Engineer: The target is a PDZ domain-containing protein from an unclassified Bradyrhizobium.

Target sequence, possibly one domain of the protein: MPTPGIAIVAASEAVAARLGTEGLIVVRTAPGSPAERAGIRGVDLSSGTLGDVITAADGKLVRRLSDLTDRIEQIGIGKPVRLSLRCEGGARDADVDIGRAH

Starting nanobody, numbered sequentially along the chain: QVQLQESGGGLVQPGGSLRLSCAASGLTSSKAFMGWFRQAPGKEREFVAMILPELGLTDYADSVKGRFTISRDNGKNTVYLQMDSLKPEDTAVYYCAARDPIFITSRGTVPKFSWGQGTQVTVSS

Predicted complex (target, then binder):
């Protein structure tokens, strides 16, 4: 059975805690992915930015990767998940289509 | 208060090598963003290299890839830039930059980069 996903690489919970956040730090998105199309940004070393932090999925707190992946599996491929995001410029929501994880 | 001290600049012939060092004090983590920018006369400061050990990431400007290597001492706030195969266009003042890796607020406000005073690199042509 195909695994649902949104094609991000996230920092581990332990790394996020050491960097002072309670969400998932997006390290990168796959090119052409639903996450990239939704405007989610990863770490950019040239500007010294940590990228977006996922803090909730469909209004439920996200603190570790399993919080996100469990919600995505419940929703399923072909449907959106609403992510709450924090960044240097504030907070926003984004709807991200769930696709096939590799 | 973050303080940065560069060293290792100098005059070198084309094709030569130099190693820059930057010692940082006042960072809260030995795993901070640390890296290098450069500014040639009449040009804007440009990115050269950056390391973020907490995430295992490095990046380089396209113009220096394959010639420059950024590295950092384990457990220390000292970063190095090994510059090989130097070219006249590498001539610039090289600035160390550092930023704490702490995501300070839920609104995404982070410390800005701190900057060193710079070290001159001159590649004779």
């Amino acid at each position: 059975m195909p695994t649902p996903g949104i094609a991000i690489v996230a920092a581990s919970e332990a790394v996020a805690a050491r960097l002072g956040t309670e969400g998932l730090i997006v390290v990168r998105t796959a090119p052409g992915s639903p996450a990239e199309r939704a405007g989610i940004r990863g770490v950019d070393l040239s500007s010294g930015t940590l990228g977006d932090v996922i803090t909730a999925a469909d209004g439920k707190l996200v603190r570790r990767l399993s919080d996100l992946t469990d919600r995505i599996e419940q929703i399923g491929i072909g449907k959106p998940v609403r992510l709450s995001l924090r960044c240097e410029g504030g907070a926003r929501d984004a709807d991200v289509d769930i696709g096939r994880a590799h | 208060q973050v303080q940065l001290q560069e060293s290792g600049g100098g005059l070198v012939q084309p094709g030569g090598s130099l190693r820059l060092s930057c010692a940082a004090s006042g960072l809260t983590s030995s795993k901070a963003f640390m890296g290098w920018f450069r500014q040639a006369p009449g040009k804007e400061r440009e990115f050269v290299a950056m390391i973020l050990p907490e995430l295992g990431l490095t990046d380089y400007a396209d113009s220096v890839k394959g010639r420059f290597t950024i590295s950092r001492d384990n457990g220390k706030n000292t970063v190095y830039l090994q510059m090989d195969s130097l070219k006249p266009e590498d001539t610039a003042v090289y600035y160390c930059a550092a930023r704490d890796p702490i995501f300070i607020t839920s609104r995404g406000t982070v410390p800005k980069f701190s900057w060193g005073q710079g070290t001159q690199v001159t590649v004779s042509s």

Analyst: Nothing here is measured; all structures and effects on binding are a model's predictions.

Engineer: What does R99Q+F103I+S106D do in the binder's CDR3?

Analyst: Predicted binding is much weaker, so the starting design remains the parent sequence. In it, Arg99 hydrogen-bonds to the backbone of the target's Gly48, Phe103 rests against the target's Thr21, Leu50 and Val53, and Ser106 has no regular partner. The variant has no reliable placement, so its contacts are unknown. Removing a positive charge while adding a negative one may contribute.

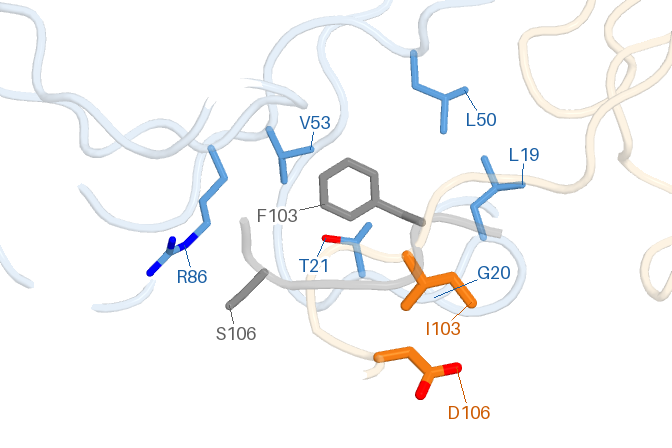
F103I and S106D on the parent's pose near the target's Thr21, Leu50 and Val53, with old side chains gray, new ones orange and target residues blue. Dashes in these pictures mark polar contacts in a single prediction; some don't hold up in repeat predictions, and the text doesn't count them.

Engineer: And F103V+I104S+V110P, in the same loop?

Analyst: This is expected to be a stronger binder, and it becomes the parent sequence. Val103 keeps the target's Leu50 and Val53, gives up Thr21 and gains Arg86 and Cys87. Positions 104 and 110 had no lasting contacts, but Ser104 now grazes the target's Cys87 and Pro110 meets its Glu88. The binder's Arg99 also gains a salt bridge to Glu88. CDR3 may settle better against this patch, though no single mutation can be credited.

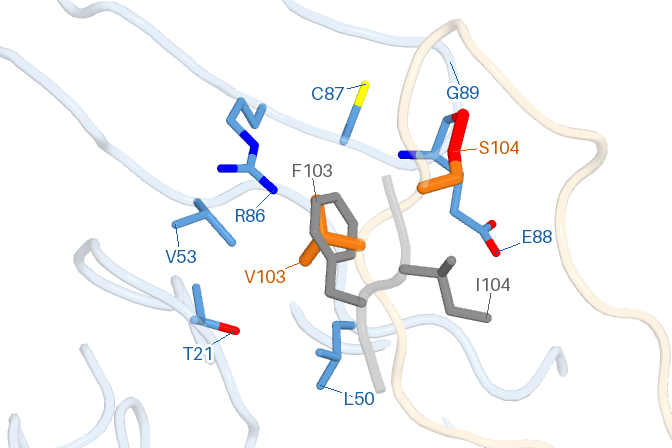
F103V and I104S near the target's Leu50, Val53, Arg86 and Cys87, with the old binder laid onto the new pose.

Engineer: How does K31D+R99N+P101W compare with that parent?

Analyst: It is predicted to be very damaging and is dropped. In the parent, Lys31 of CDR1 lies against the target's helical Arg18 and Leu19, and Pro101 touches its Leu19 and Leu50. Arg99 bonds to the target's backbone at Ser47 and Gly48 while pairing with Glu88. The variant cannot be placed dependably. Asparagine lacks the charge for that salt bridge, and tryptophan may crowd the leucines.

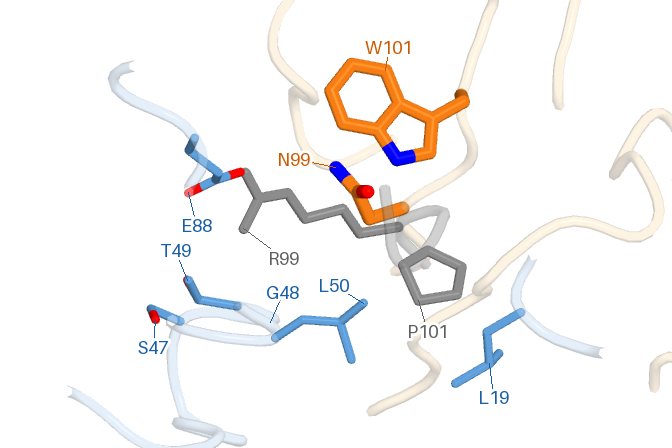
P101W and R99N on the parent's pose, with the target's Leu19, Gly48, Leu50 and Glu88.

Engineer: What about D59W+S104H?

Analyst: The pair is computed to be highly unfavorable, so the parent sequence stays. The binder's Asp59, in CDR2, sits against the target's Leu45, and Ser104 only brushes its Cys87. Both replacements add bulky rings, and no credible complex emerges. Crowding is possible, but those contacts don't show which ring is the trouble.

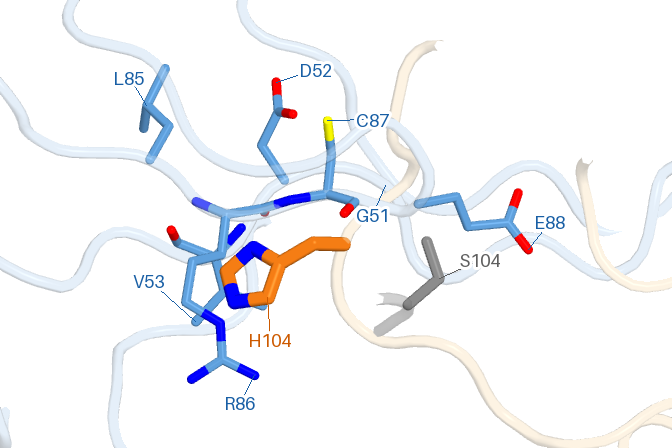
S104H on the parent's pose, near the target's Arg86, Cys87 and Glu88.

Engineer: How does M50I+E54I+R99N fare?

Analyst: Predicted binding is far weaker, with no trustworthy pose, and the mutations are discarded. In the parent's CDR2, Met50 touches the target's Leu45, while Glu54 contacts Leu19 and forms a salt bridge with Arg18. This step removes the binder's charge from both that bridge and the one between Arg99 and the target's Glu88. It also swaps flexible methionine for a branched side chain, so several causes are plausible.

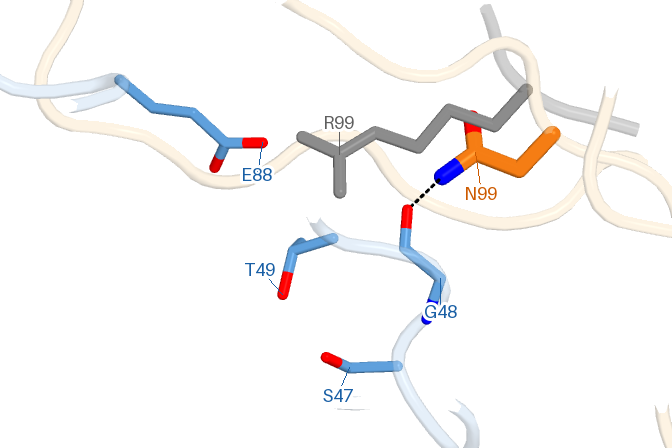
R99N beside the target's Ser47, Gly48, Thr49 and Glu88.

Engineer: What happens with L55I+F113R?

Analyst: It is expected to hurt badly and is not kept. The parent's Leu55, in CDR2, meets the target's helical Val15, and Phe113, in CDR3, lies against its Ser47. The variant's position on the target is unresolved. Isoleucine branches nearer the backbone than leucine, and arginine replaces an aromatic face with a charge; either could spoil a close fit.

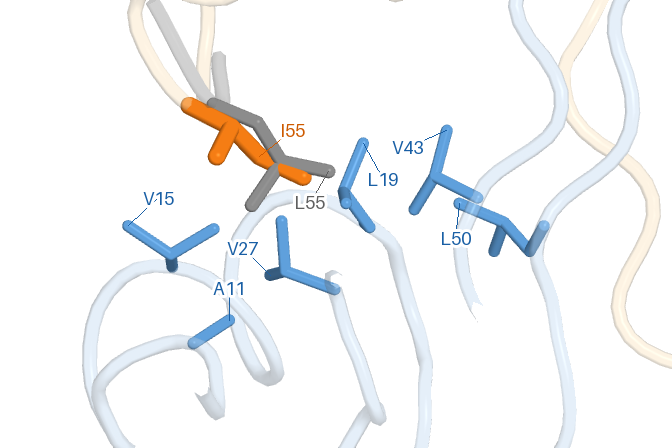
L55I near the target's Ala11, Val15 and Leu19.

Engineer: And P101L+V103Q+S104Y?

Analyst: These are predicted to be tolerated, with about the same binding, and the parent sequence is retained. Leu101 touches the target's Leu19 and Leu50 as proline did. Tyr104 goes from serine's faint contact to hydrogen bonds with the backbone of the target's Leu50 and Gly51, and also presses against Leu50, Cys87 and Glu88. However, Gln103 loses valine's contacts, and the binder's Lys31 and Glu54 lose their contact and salt bridge, respectively, with the target's Arg18. Gains and losses seem to cancel.

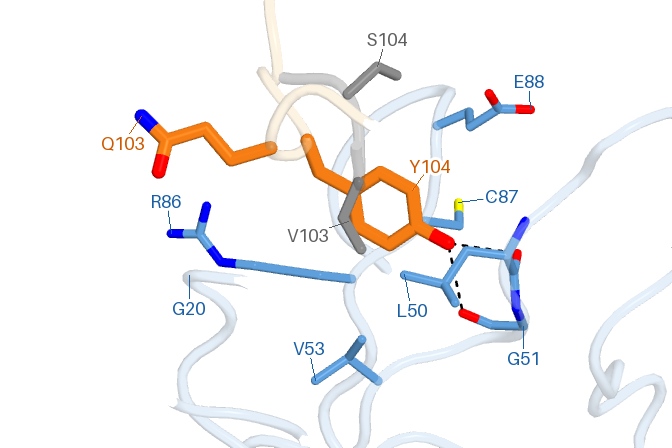
S104Y and V103Q among the target's Leu50, Gly51, Val53, Cys87 and Glu88.

Engineer: What does R99I+P110S give?

Analyst: A much weaker binder is expected, with no convincing pose, so it is set aside. Both of these binder residues contact the target's Glu88 in the parent. An isoleucine side chain can provide neither Arg99's salt bridge nor hydrogen bonds to the target's Ser47 and Gly48. Serine may also loosen a loop that proline restrains.

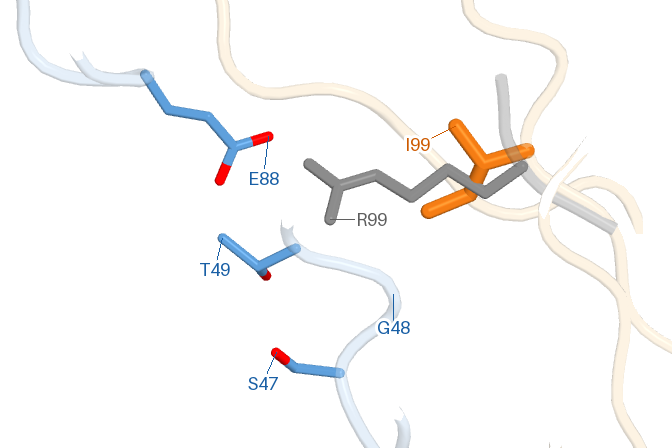
R99I on the parent's pose, facing the target's Ser47, Gly48 and Glu88.

Engineer: How about L55A+R99G?

Analyst: Together they are computed to be severely unfavorable and are not carried forward. No well-defined complex results. Alanine probably falls short of the target's Val15, which Leu55 reaches, and glycine leaves no side chain at 99 to meet the target's backbone or Glu88. Every variant so far without a positive charge at 99 does poorly, although each has other mutations too.

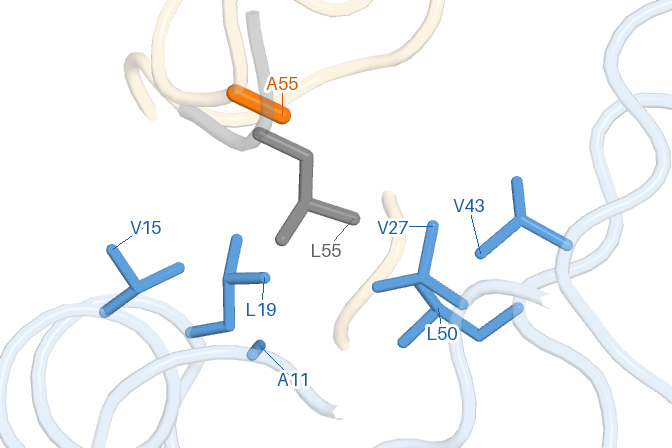
L55A on the parent's pose, near the target's Ala11, Val15 and Leu19.

Engineer: What is the effect of P101N+T105D?

Analyst: Predicted binding is sharply weaker, and the parent sequence holds. The binder's Pro101 lies against the target's Leu19 and Leu50, while Thr105 just skims its Arg86. With no reliable pose, there is no evidence that Asp105 pairs with that arginine. Polar asparagine may suit the two leucines less than proline or leucine does.

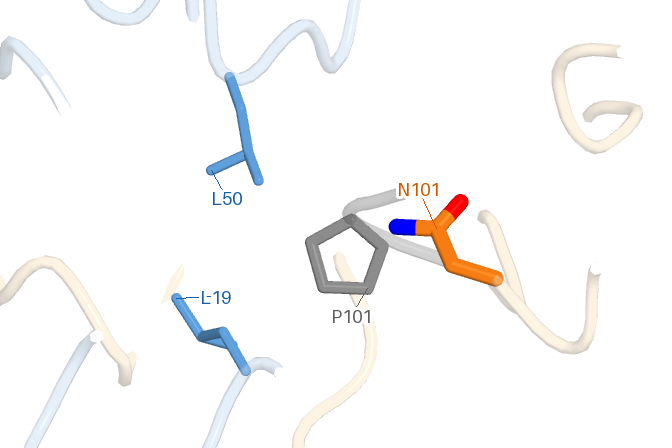
P101N on the parent's pose, beside the target's Leu19 and Leu50.

Engineer: And R99K+T105S?

Analyst: This step is predicted to be advantageous and gives a new parent sequence. Lys99 preserves arginine's interactions with the target: backbone hydrogen bonds at Ser47 and Gly48, close contact with Gly48, and the Glu88 salt bridge. Ser105 loses threonine's faint touch on the target's Arg86, and the binder's Pro110 no longer meets Glu88. Lysine evidently can fill the role at 99, but these contacts don't explain the gain.

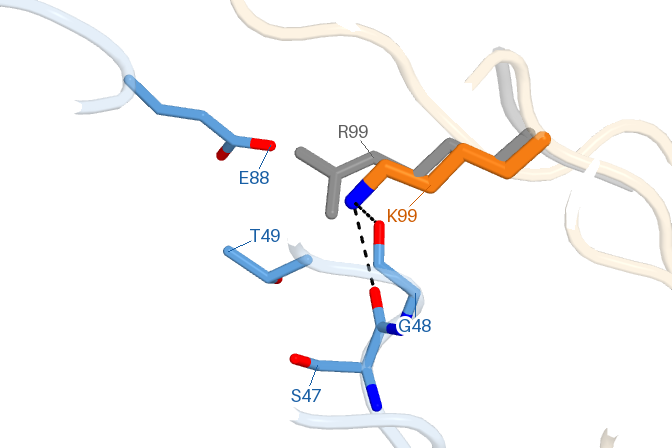
R99K with the target's Ser47, Gly48, Thr49 and Glu88.

Engineer: What about E54R+L55F+K99R?

Analyst: The combination is expected to hurt greatly and is dropped, having no dependable placement. Arginine at 99 served earlier parents, so suspicion falls more on CDR2. Arg54 puts a positive charge where glutamate paired with the target's Arg18, which could cause repulsion. Phe55 may be too large where leucine contacts the target's Ala11 and Val15.

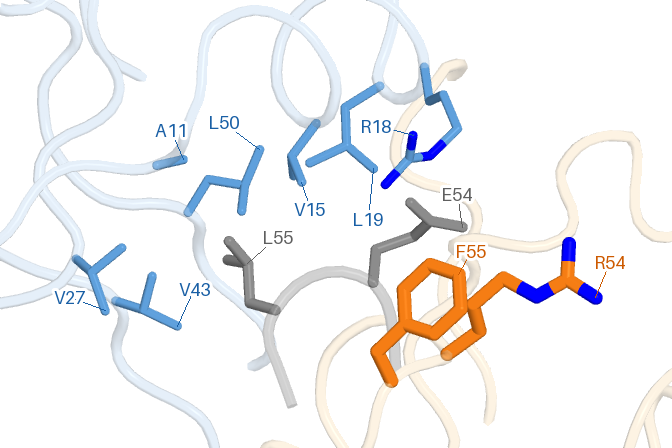
L55F and E54R on the parent's pose, near the target's Ala11, Val15, Arg18 and Leu19.

Engineer: How does F33S+E54F+F113S do?

Analyst: It is predicted to be heavily damaging, so nothing is adopted. The parent's Phe33, in CDR1, spans the target's Val43, Leu45, Gly48, Thr49 and Leu50, and Phe113 covers its Ser47 and Gly48. Serines would supply little of that surface, and Phe54 cannot keep glutamate's bridge to the target's Arg18. The variant's own contacts cannot be determined.

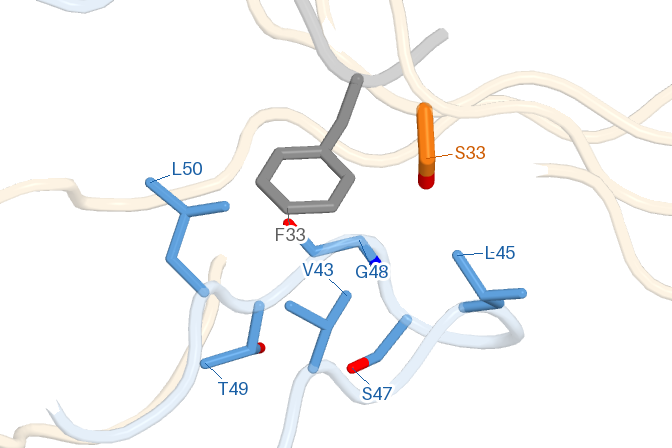
F33S against the target's Val43, Leu45, Gly48, Thr49 and Leu50.

Engineer: And F33N+L57Y+P111S?

Analyst: Expect a far weaker binder, with an uncertain pose; the parent sequence is unchanged. Asparagine puts a polar group where the binder's Phe33 covers a largely nonpolar patch. Tyrosine may overfill the spot where Leu57, in CDR2, meets the target's Val27, Val43 and Leu45. Serine replaces the rigid Pro111 of CDR3, which rests against the target's Glu88. Any of these could contribute.

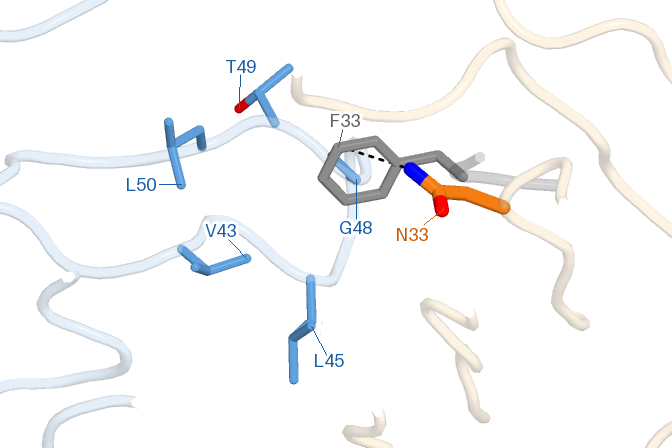
F33N near the target's Val43, Leu45 and Leu50.

Engineer: What does L57V+F113L do?

Analyst: It is computed to be very unfavorable and is discarded. Both positions stay hydrophobic, yet no credible complex forms. Valine may not reach the target's Val27, Val43 and Leu45 as Leu57 does, and leucine lacks the flat face that Phe113 presents to the target's Ser47 and Gly48. Shape seems to matter at one or both sites.

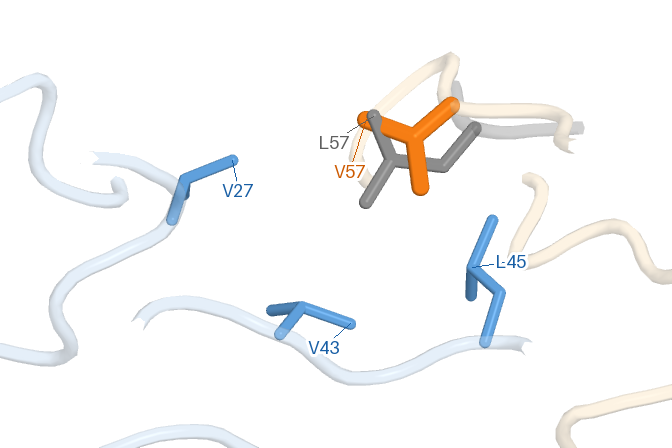
L57V beside the target's Val27, Val43 and Leu45.

Engineer: How about M50D+L55F+P111K?

Analyst: Predicted binding is much weaker, and these mutations are left behind. Aspartate brings a charge to where the binder's Met50 touches the target's Leu45, and phenylalanine again enlarges the side chain facing the target's Ala11 and Val15. Lys111 could in principle pair with the target's Glu88, proline's neighbor, but there is no reliable pose to support that.

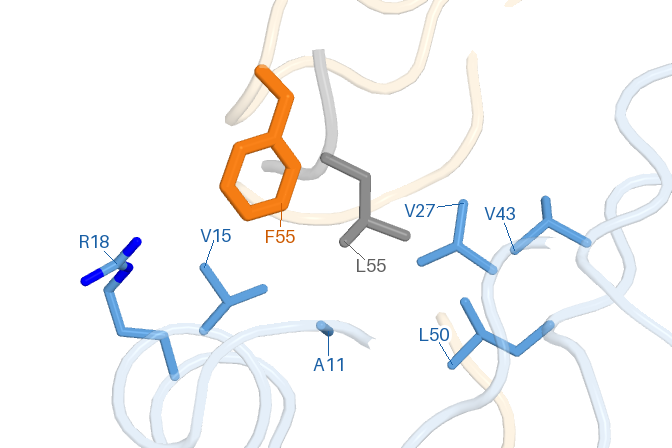
L55F on the parent's pose, near the target's Ala11, Val15 and Val27.

Engineer: And E54A+P101A?

Analyst: This is expected to help, and it becomes the parent sequence. Ala54 keeps the target's Leu19 but loses glutamate's contact and salt bridge with Arg18. Ala101 only grazes the target's Leu19 and Leu50, which proline met more fully. The reduced contacts don't account for the gain, though smaller side chains might let the loops settle more easily. The Arg18 bridge appears dispensable, so its loss alone may not explain the earlier results at position 54.

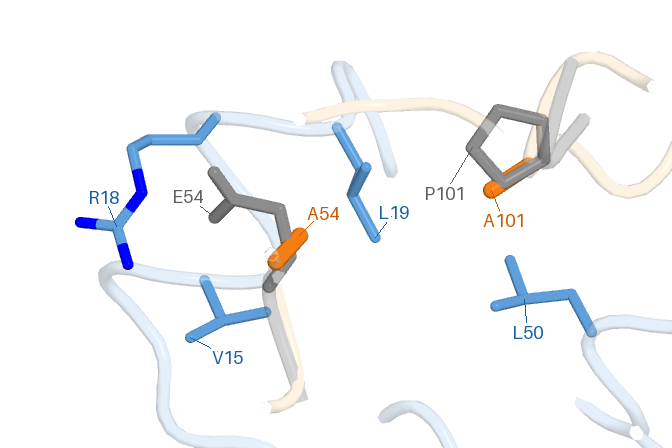
E54A and P101A with the target's Val15, Arg18, Leu19 and Leu50.

Engineer: What happens with S30D+I102A+G108T?

Analyst: The set is predicted to be very damaging and is not kept. In the parent, Ile102 of CDR3 lightly touches the target's Leu19 and Leu50, while Ser30 in CDR1 and Gly108 in CDR3 have no consistent partners. The variant cannot be placed convincingly, and such sparse contacts say little about why.

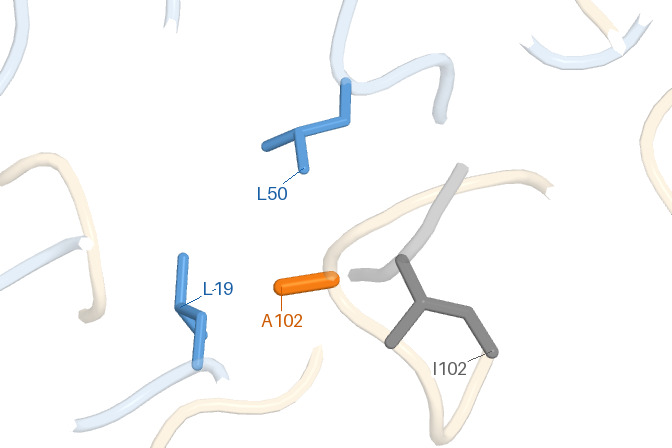
I102A on the parent's pose, near the target's Leu19 and Leu50.

Engineer: And S30D+G108T, leaving Ile102 in place?

Analyst: That is also expected to be a far weaker binder, without a dependable pose, so the parent sequence stands. This pair suffices for a large loss, which leaves the effect of I102A unknown. Neither position steadily contacts the target in the parent, so the cause may be indirect: glycine might permit a CDR3 bend that threonine resists, or the added charge might disturb CDR1.

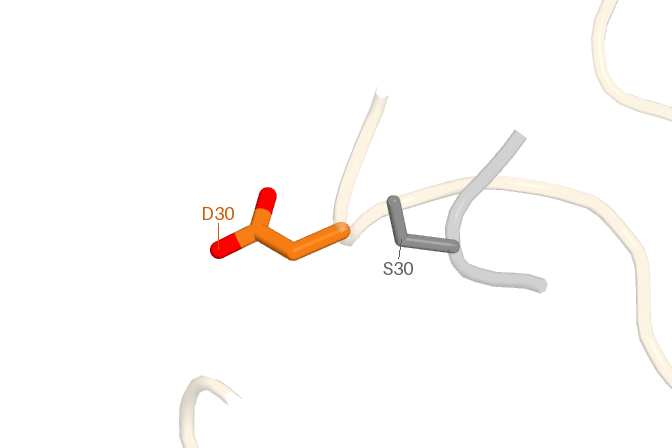
S30D, with no target residue close enough to be drawn.

Engineer: Which design is best overall?

Analyst: The one carrying E54A+R99K+P101A+F103V+I104S+T105S+V110P. Its predicted binding is much stronger than the starting design's, with moderate confidence in the modelled interface.

Final sequence: QVQLQESGGGLVQPGGSLRLSCAASGLTSSKAFMGWFRQAPGKEREFVAMILPALGLTDYADSVKGRFTISRDNGKNTVYLQMDSLKPEDTAVYYCAAKDAIVSSSRGTPPKFSWGQGTQVTVSS

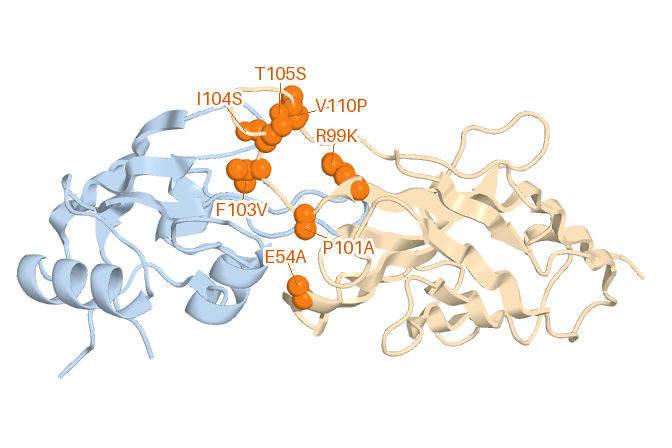
The final complex, with the target pale blue, the binder pale orange and side chains that differ from the start as orange spheres.

Engineer: What does this target want from a binder?

Analyst: The predictions favor close coverage of the target's stretch from Val43 to Leu50. The binder's Phe33 spans it, Met50, Leu57 and Asp59 gather around the target's Leu45, and framework Phe47 and CDR3's Phe113 cover the target's Ser46 and Ser47, respectively. Aromatic rings at 33 and 113 and leucine at 57 look worth keeping.

They also favor a long, positive side chain at binder position 99, lysine or arginine, that reaches both the target's Glu88 and its backbone at Ser47 and Gly48. Leucine at 55 suits the target's Ala11 and Val15, while Lys31 bonds to the backbone of the target's Arg18 and touches Leu19. Small residues serve well at 54 and 101, and valine at 103 meets the target's Cys87.

The predictions argue against removing the charge at 99, putting polar residues at 33, or resizing the leucines at 55 and 57. Even positions away from the target, such as the pair 30 and 108, cannot be assumed free to change. Since every step combines mutations, these preferences are inferences from groups of changes.